Nanobody replacements at a helical site on streptococcal Xre

An arginine at the very end of the chain marked this site on Xre, a helix-turn-helix transcriptional regulator from Streptococcus. The helices and loops of the site mixed hydrophobic and charged side chains.

Target sequence: MEKFHEKLKVLRKEKGLTQKSLSNMLNISQGAYAQWENGKREPNLEKLSMLACIFDVSIDFLLSENLEVSKERYLKLKEERKNLFLERLKELRLQHGFSQEELAEKIGVKRNSYSDWENGKCKPNYEKLEKIADFFGVSLDWLFGRE

Starting nanobody: QVQLVESGGGLVQAGGSLRLSCAASGRTSSIYEMGWYRQAPGKQRELVAAIFSNGITIYGDFVKGRFTISRGNAKNTVYLQMNSLSVEDTAVYYCAADEGLFGGLKDPYEEGMDYWGQGTQVTVSS

All structures and outcomes were computed by a predictive model, and none was confirmed by experiment. Numbering runs sequentially along each chain, without an antibody scheme. Replacements were made in the template, the best binder so far, and three-letter names denote target residues unless marked as the binder's.

The first step changed tyrosine 32 to isoleucine in CDR1 and serine 53 to aspartate in CDR2, in a starting design that could not be placed reliably. The predicted effect was strongly positive, and the variant became the template. The aspartate formed salt bridges with Arg81 and Arg146, while the isoleucine only grazed Arg146. Charge pairing probably helped, although neither replacement was tested alone.

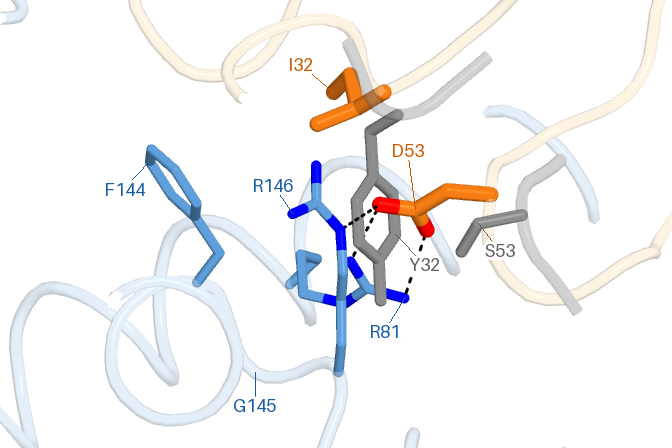
Tyrosine 32 to isoleucine and serine 53 to aspartate near Arg81 and Arg146, with old side chains gray, new ones orange and target residues blue. Throughout, dashed lines are the polar contacts of just the one model drawn; the text counts only contacts that most of the models share.

Next came aspartate 53 to proline, at those salt bridges, and isoleucine 56 to aspartate, where CDR2 lay against Val69, Tyr74 and Leu77. The pair was predicted to impair binding severely. Proline touched Arg81 without pairing its charge, and the new aspartate, despite reaching Lys3, probably paid for sitting among hydrophobic groups.

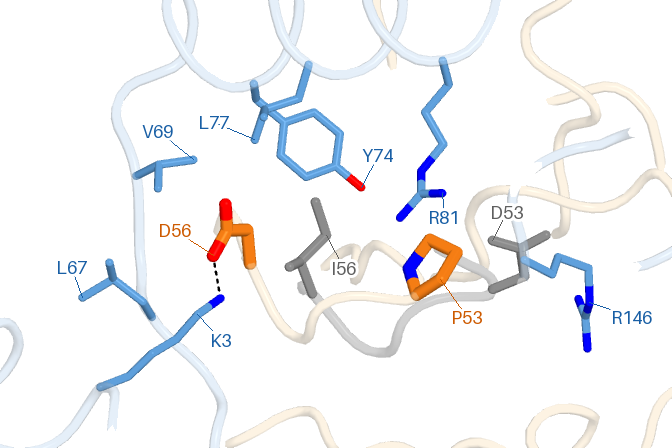
Isoleucine 56 to aspartate and aspartate 53 to proline, with Lys3, Val69, Leu77 and Arg81.

Three CDR2 replacements followed: phenylalanine 52 to serine, isoleucine 56 to tryptophan and tyrosine 59 to tryptophan. The phenylalanine had touched Tyr74, Lys78 and Arg81, the isoleucine its hydrophobic patch, and the tyrosine Glu68. This variant was superior by the score and was carried forward. The serine retained Tyr74, and position 59 retained Glu68. The binder's Trp56 added Lys7, Val10, Leu11, Glu14, Phe61 and Leu67, with a hydrogen bond to Glu14. Filling this pocket plausibly contributed to the joint gain.

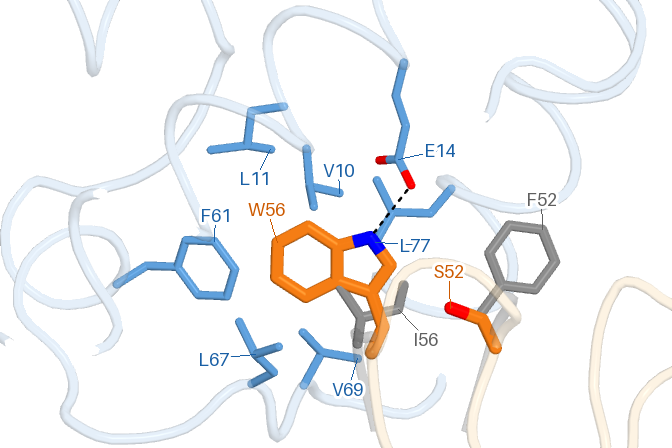
Isoleucine 56 to tryptophan and phenylalanine 52 to serine, with Val10, Glu14, Phe61 and Leu67.

The next step combined tryptophan 56 to phenylalanine in that pocket with leucine 101 to tryptophan and lysine 106 to glutamine in CDR3. The leucine had rested on Arg81 and Phe144, and the lysine's backbone had bonded to Lys78. The predicted effect was negative. Both CDR3 positions kept their partners, but phenylalanine lost Lys7, Leu11 and Glu14, suggesting an underfilled pocket.

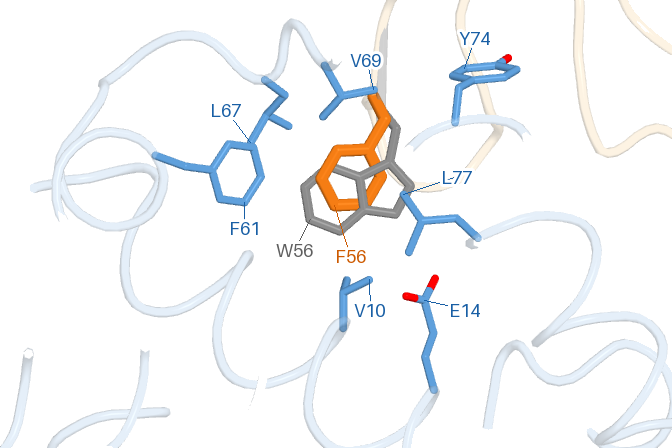
Tryptophan 56 to phenylalanine among Val10, Glu14, Phe61 and Tyr74.

Aspartate 53 to serine and tryptophan 56 to serine altered the arginine and pocket contacts, alongside leucine 105 to proline, where CDR3 met Lys78 and Glu79. The result was far inferior by the score. No reliable pose emerged, perhaps because charge pairing and hydrophobic bulk vanished together.

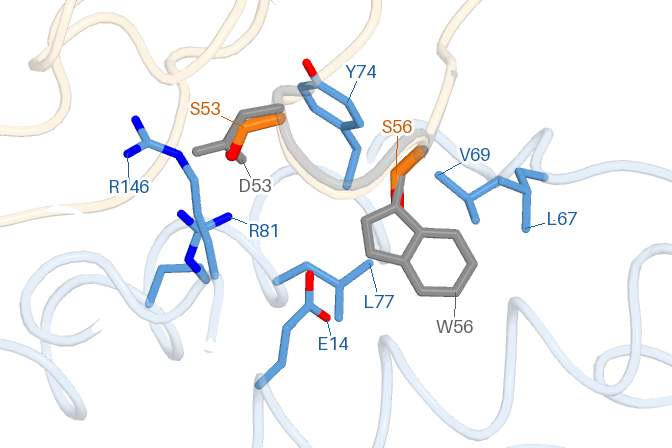
Tryptophan 56 to serine and aspartate 53 to serine, laid onto the earlier pose beside Glu14, Tyr74, Arg81 and Arg146.

Threonine 57 to lysine, where the CDR2 backbone bonded to those of Leu67 and Val69, was paired with leucine 105 to glutamate beside Lys78 and Glu79. This was expected to reduce affinity. The backbone bonds survived and lysine added Glu68, but glutamate merely brushed Lys123, so the lost leucine packing may have mattered.

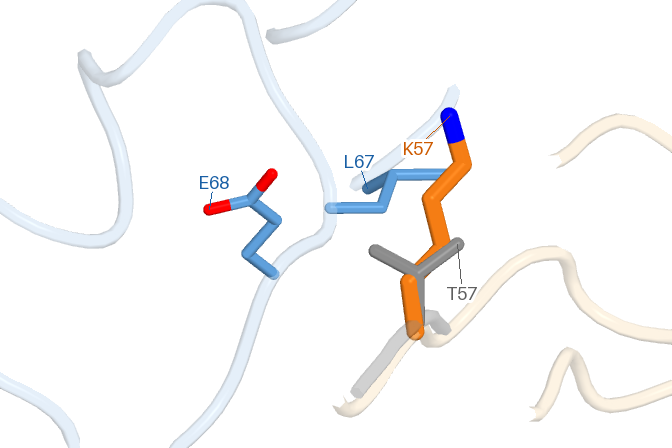
Threonine 57 to lysine beside Leu67 and Glu68.

Isoleucine 58 to leucine in CDR2 and tyrosine 109 to tryptophan in CDR3 replaced residues touching Tyr74 and Lys71, respectively. They were predicted to improve binding, and both entered the template. Leucine added Val69, tryptophan spread across Ser70, Lys71 and Tyr74, and the binder's Glu110 gained a salt bridge to Lys71. Broader coverage around Tyr74 was a likely benefit.

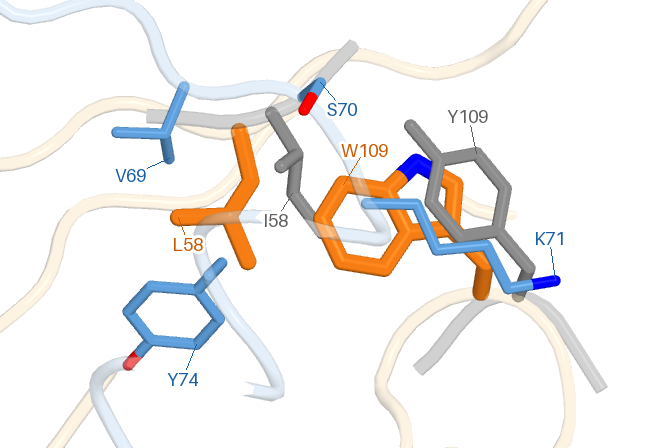
Isoleucine 58 to leucine and tyrosine 109 to tryptophan, with Val69, Ser70, Lys71 and Tyr74.

In CDR3, leucine 101 to valine, on Arg81 and Phe144, accompanied proline 108 to phenylalanine, where the proline had skimmed Tyr74, Leu75 and Lys78. By the score, this was inferior. Valine kept both partners and phenylalanine leaned on Leu75, so the contacts offered no clear explanation.

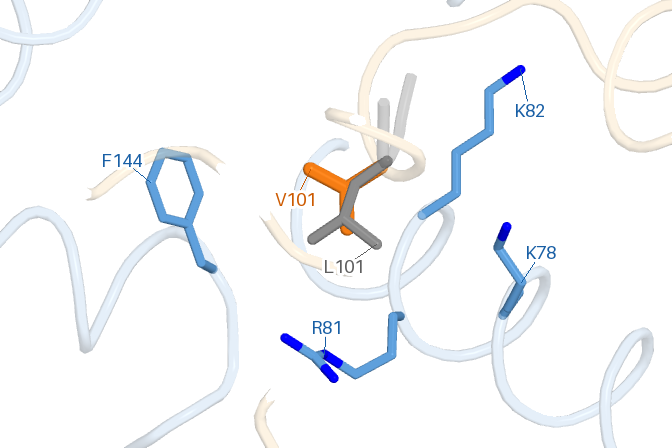
Leucine 101 to valine near Arg81 and Phe144.

Isoleucine 31 to glutamine, at a CDR1 backbone bond to Arg146, came with aspartate 53 to tyrosine at the two arginines. A large reduction in affinity was expected. Glutamine hydrogen-bonded to Arg146 and tyrosine to Arg81, but the salt bridges disappeared, as did the bonds from the binder's Ser29. Neutral contacts apparently could not compensate.

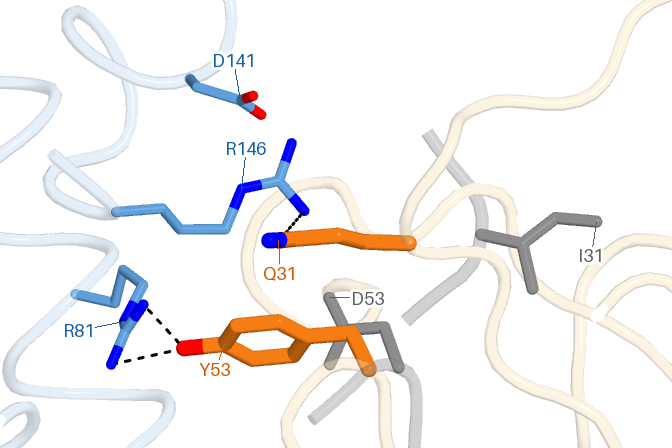
Aspartate 53 to tyrosine and isoleucine 31 to glutamine, with Arg81, Asp141 and Arg146.

Another step changed serine 29 to asparagine and threonine 57 to proline. The CDR1 serine had bonded to Tyr126 and Arg146, and the threonine to the backbone of Leu67 and Val69. The predicted effect was strongly negative, leaving no dependable pose. Proline lacks an amide hydrogen and may have broken the backbone pairing.

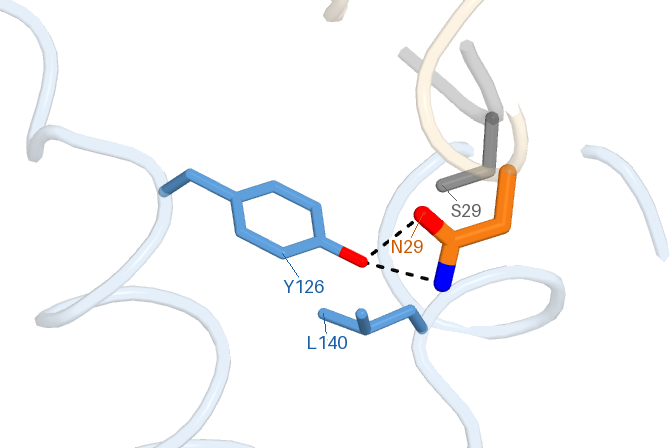
Serine 29 to asparagine near Tyr126 and Leu140.

Serine 52 to glycine and aspartate 53 to glycine involved side chains facing Tyr74 and the arginines. They were predicted to impair binding greatly, and the binder could not be placed with confidence. Lost charge and a more flexible CDR2 were both plausible causes.

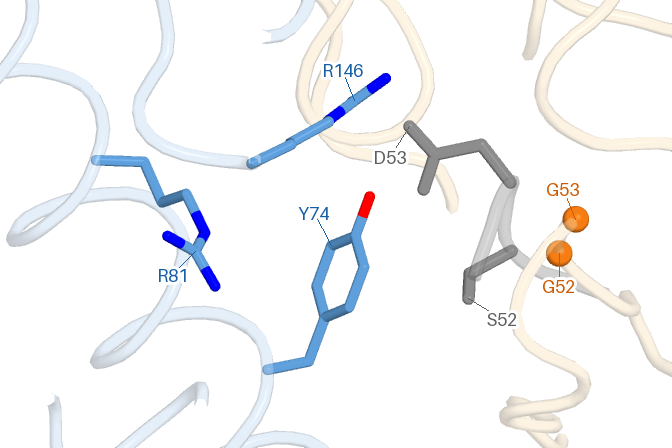
Aspartate 53 to glycine and serine 52 to glycine, with Tyr74, Arg81 and Arg146.

Glycine 55 to arginine, where CDR2 grazed Leu67, was combined with tryptophan 109 to asparagine over Ser70, Lys71 and Tyr74. The variant proved far inferior by the score. The pose shifted, and although arginine made a backbone bond to Leu67, asparagine found no steady partner. Either the lost aromatic surface or crowding at position 55 could have been responsible.

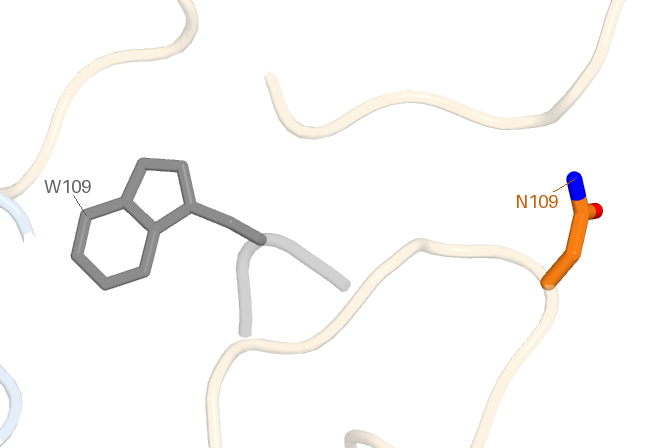
Tryptophan 109 to asparagine, with the old binder laid onto the new pose and no target residue near enough to draw.

Then came serine 30 to aspartate in CDR1 and asparagine 54 to tyrosine in CDR2. The serine had contacted Tyr126 and Phe144, while the asparagine had touched Val10 and Arg146 and bonded to Glu14 and the Gly145 backbone. These were expected to reduce affinity sharply. Aspartate lost Phe144, tyrosine lost the Glu14 bond, and two neighbouring CDR1 hydrogen bonds went too, suggesting a disturbed polar network.

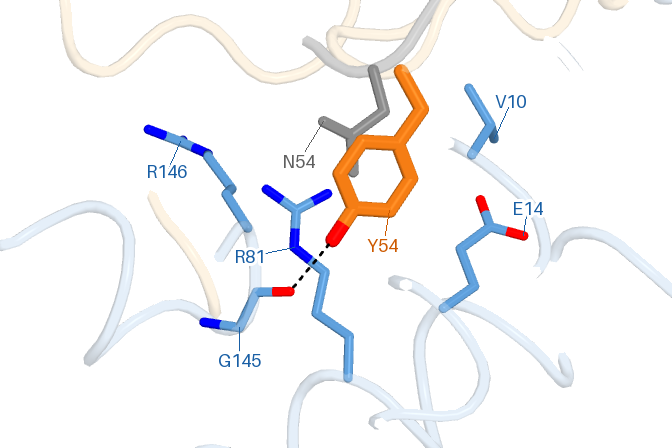
Asparagine 54 to tyrosine among Val10, Glu14, Gly145 and Arg146.

Serine 29 to phenylalanine, by Tyr126 and Arg146, was tried with tryptophan 56 to isoleucine in the pocket. The predicted effect was large and negative. Phenylalanine traded the Tyr126 hydrogen bond for packing against Tyr126, Leu129, Leu140 and Phe144. Isoleucine reached only Val10, Glu14 and Val69, and the emptier pocket probably outweighed any gain.

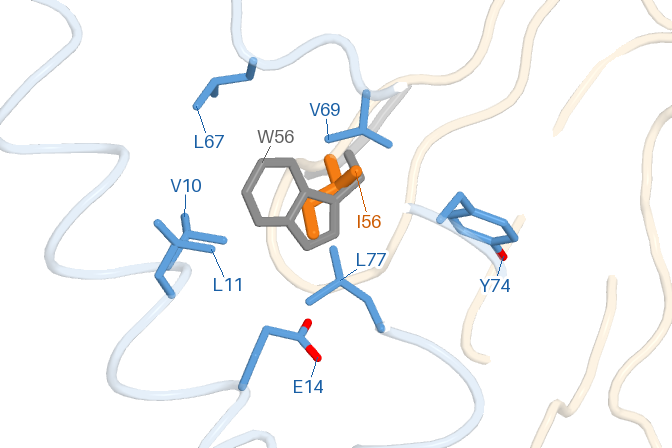
Tryptophan 56 to isoleucine, with Val10, Glu14, Val69 and Tyr74.

Isoleucine 31 to glutamine returned alongside glutamate 33 to tyrosine and tryptophan 59 to lysine. The CDR1 glutamate had bonded to Tyr74 and paired with Lys78, while positions 31 and 59 had met Arg146 and Glu68. The trio was predicted to impair binding substantially. Positions 31 and 59 kept their partners, but tyrosine only rested against Tyr74, and the binder's Ser29 changed partners. The lost polar bonds were a likely cost.

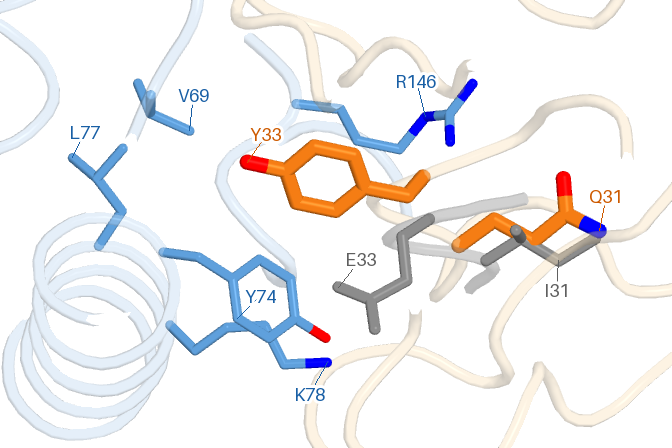
Glutamate 33 to tyrosine and isoleucine 31 to glutamine, with Tyr74, Lys78 and Arg146.

Aspartate 98 to glutamine and leucine 101 to tyrosine changed CDR3 at its salt bridge to Lys78 and its contact with Arg81 and Phe144. This design was inferior by the score. Tyrosine added Lys82 and a hydrogen bond to Arg81, but glutamine scarcely reached Lys78, pointing to the lost charge pair.

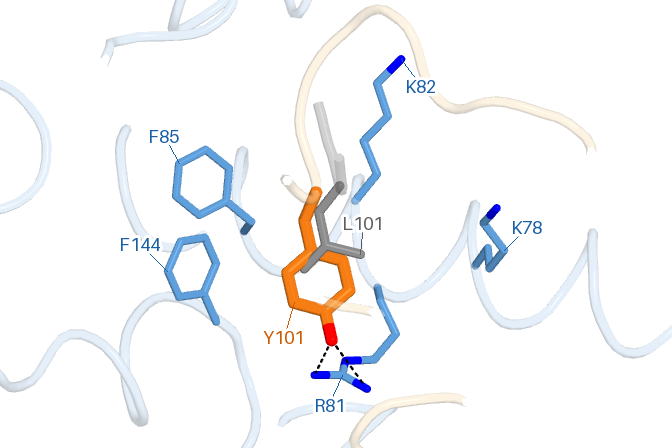
Leucine 101 to tyrosine near Arg81, Lys82 and Phe144.

The best design was the template from the seventh step, far superior to the start by the score and confidently placed. This binder carried Ile32, Ser52, Asp53, Trp56, Leu58, Trp59 and Trp109.

Final nanobody: QVQLVESGGGLVQAGGSLRLSCAASGRTSSIIEMGWYRQAPGKQRELVAAISDNGWTLWGDFVKGRFTISRGNAKNTVYLQMNSLSVEDTAVYYCAADEGLFGGLKDPWEEGMDYWGQGTQVTVSS

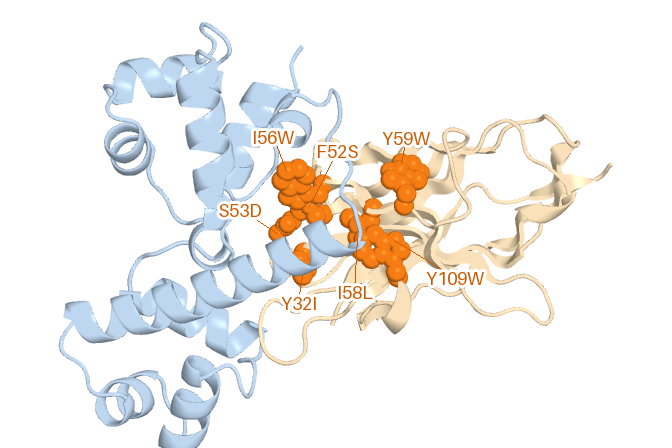
The whole final complex, with the target pale blue, the binder pale orange and side chains differing from the start as orange spheres.

The predictions favored a binder centred on CDR2, with tryptophan at position 56 filling the hydrophobic pocket and bonding to Glu14, and aspartate at 53 pairing with Arg81 and Arg146. Around these, they favored acidic side chains at 33 and 98 for Lys78, small polar ones at 29, 30 and 54, and a backbone at 57 free to pair with Leu67 and Val69. Leucines at 58, 101 and 105 and tryptophan at 109 supplied further packing. Because replacements always came in groups, each preference remained an inference. The predictions argued against shrinking 56 or 109, neutralizing the acidic positions, and putting proline at 53 or 57.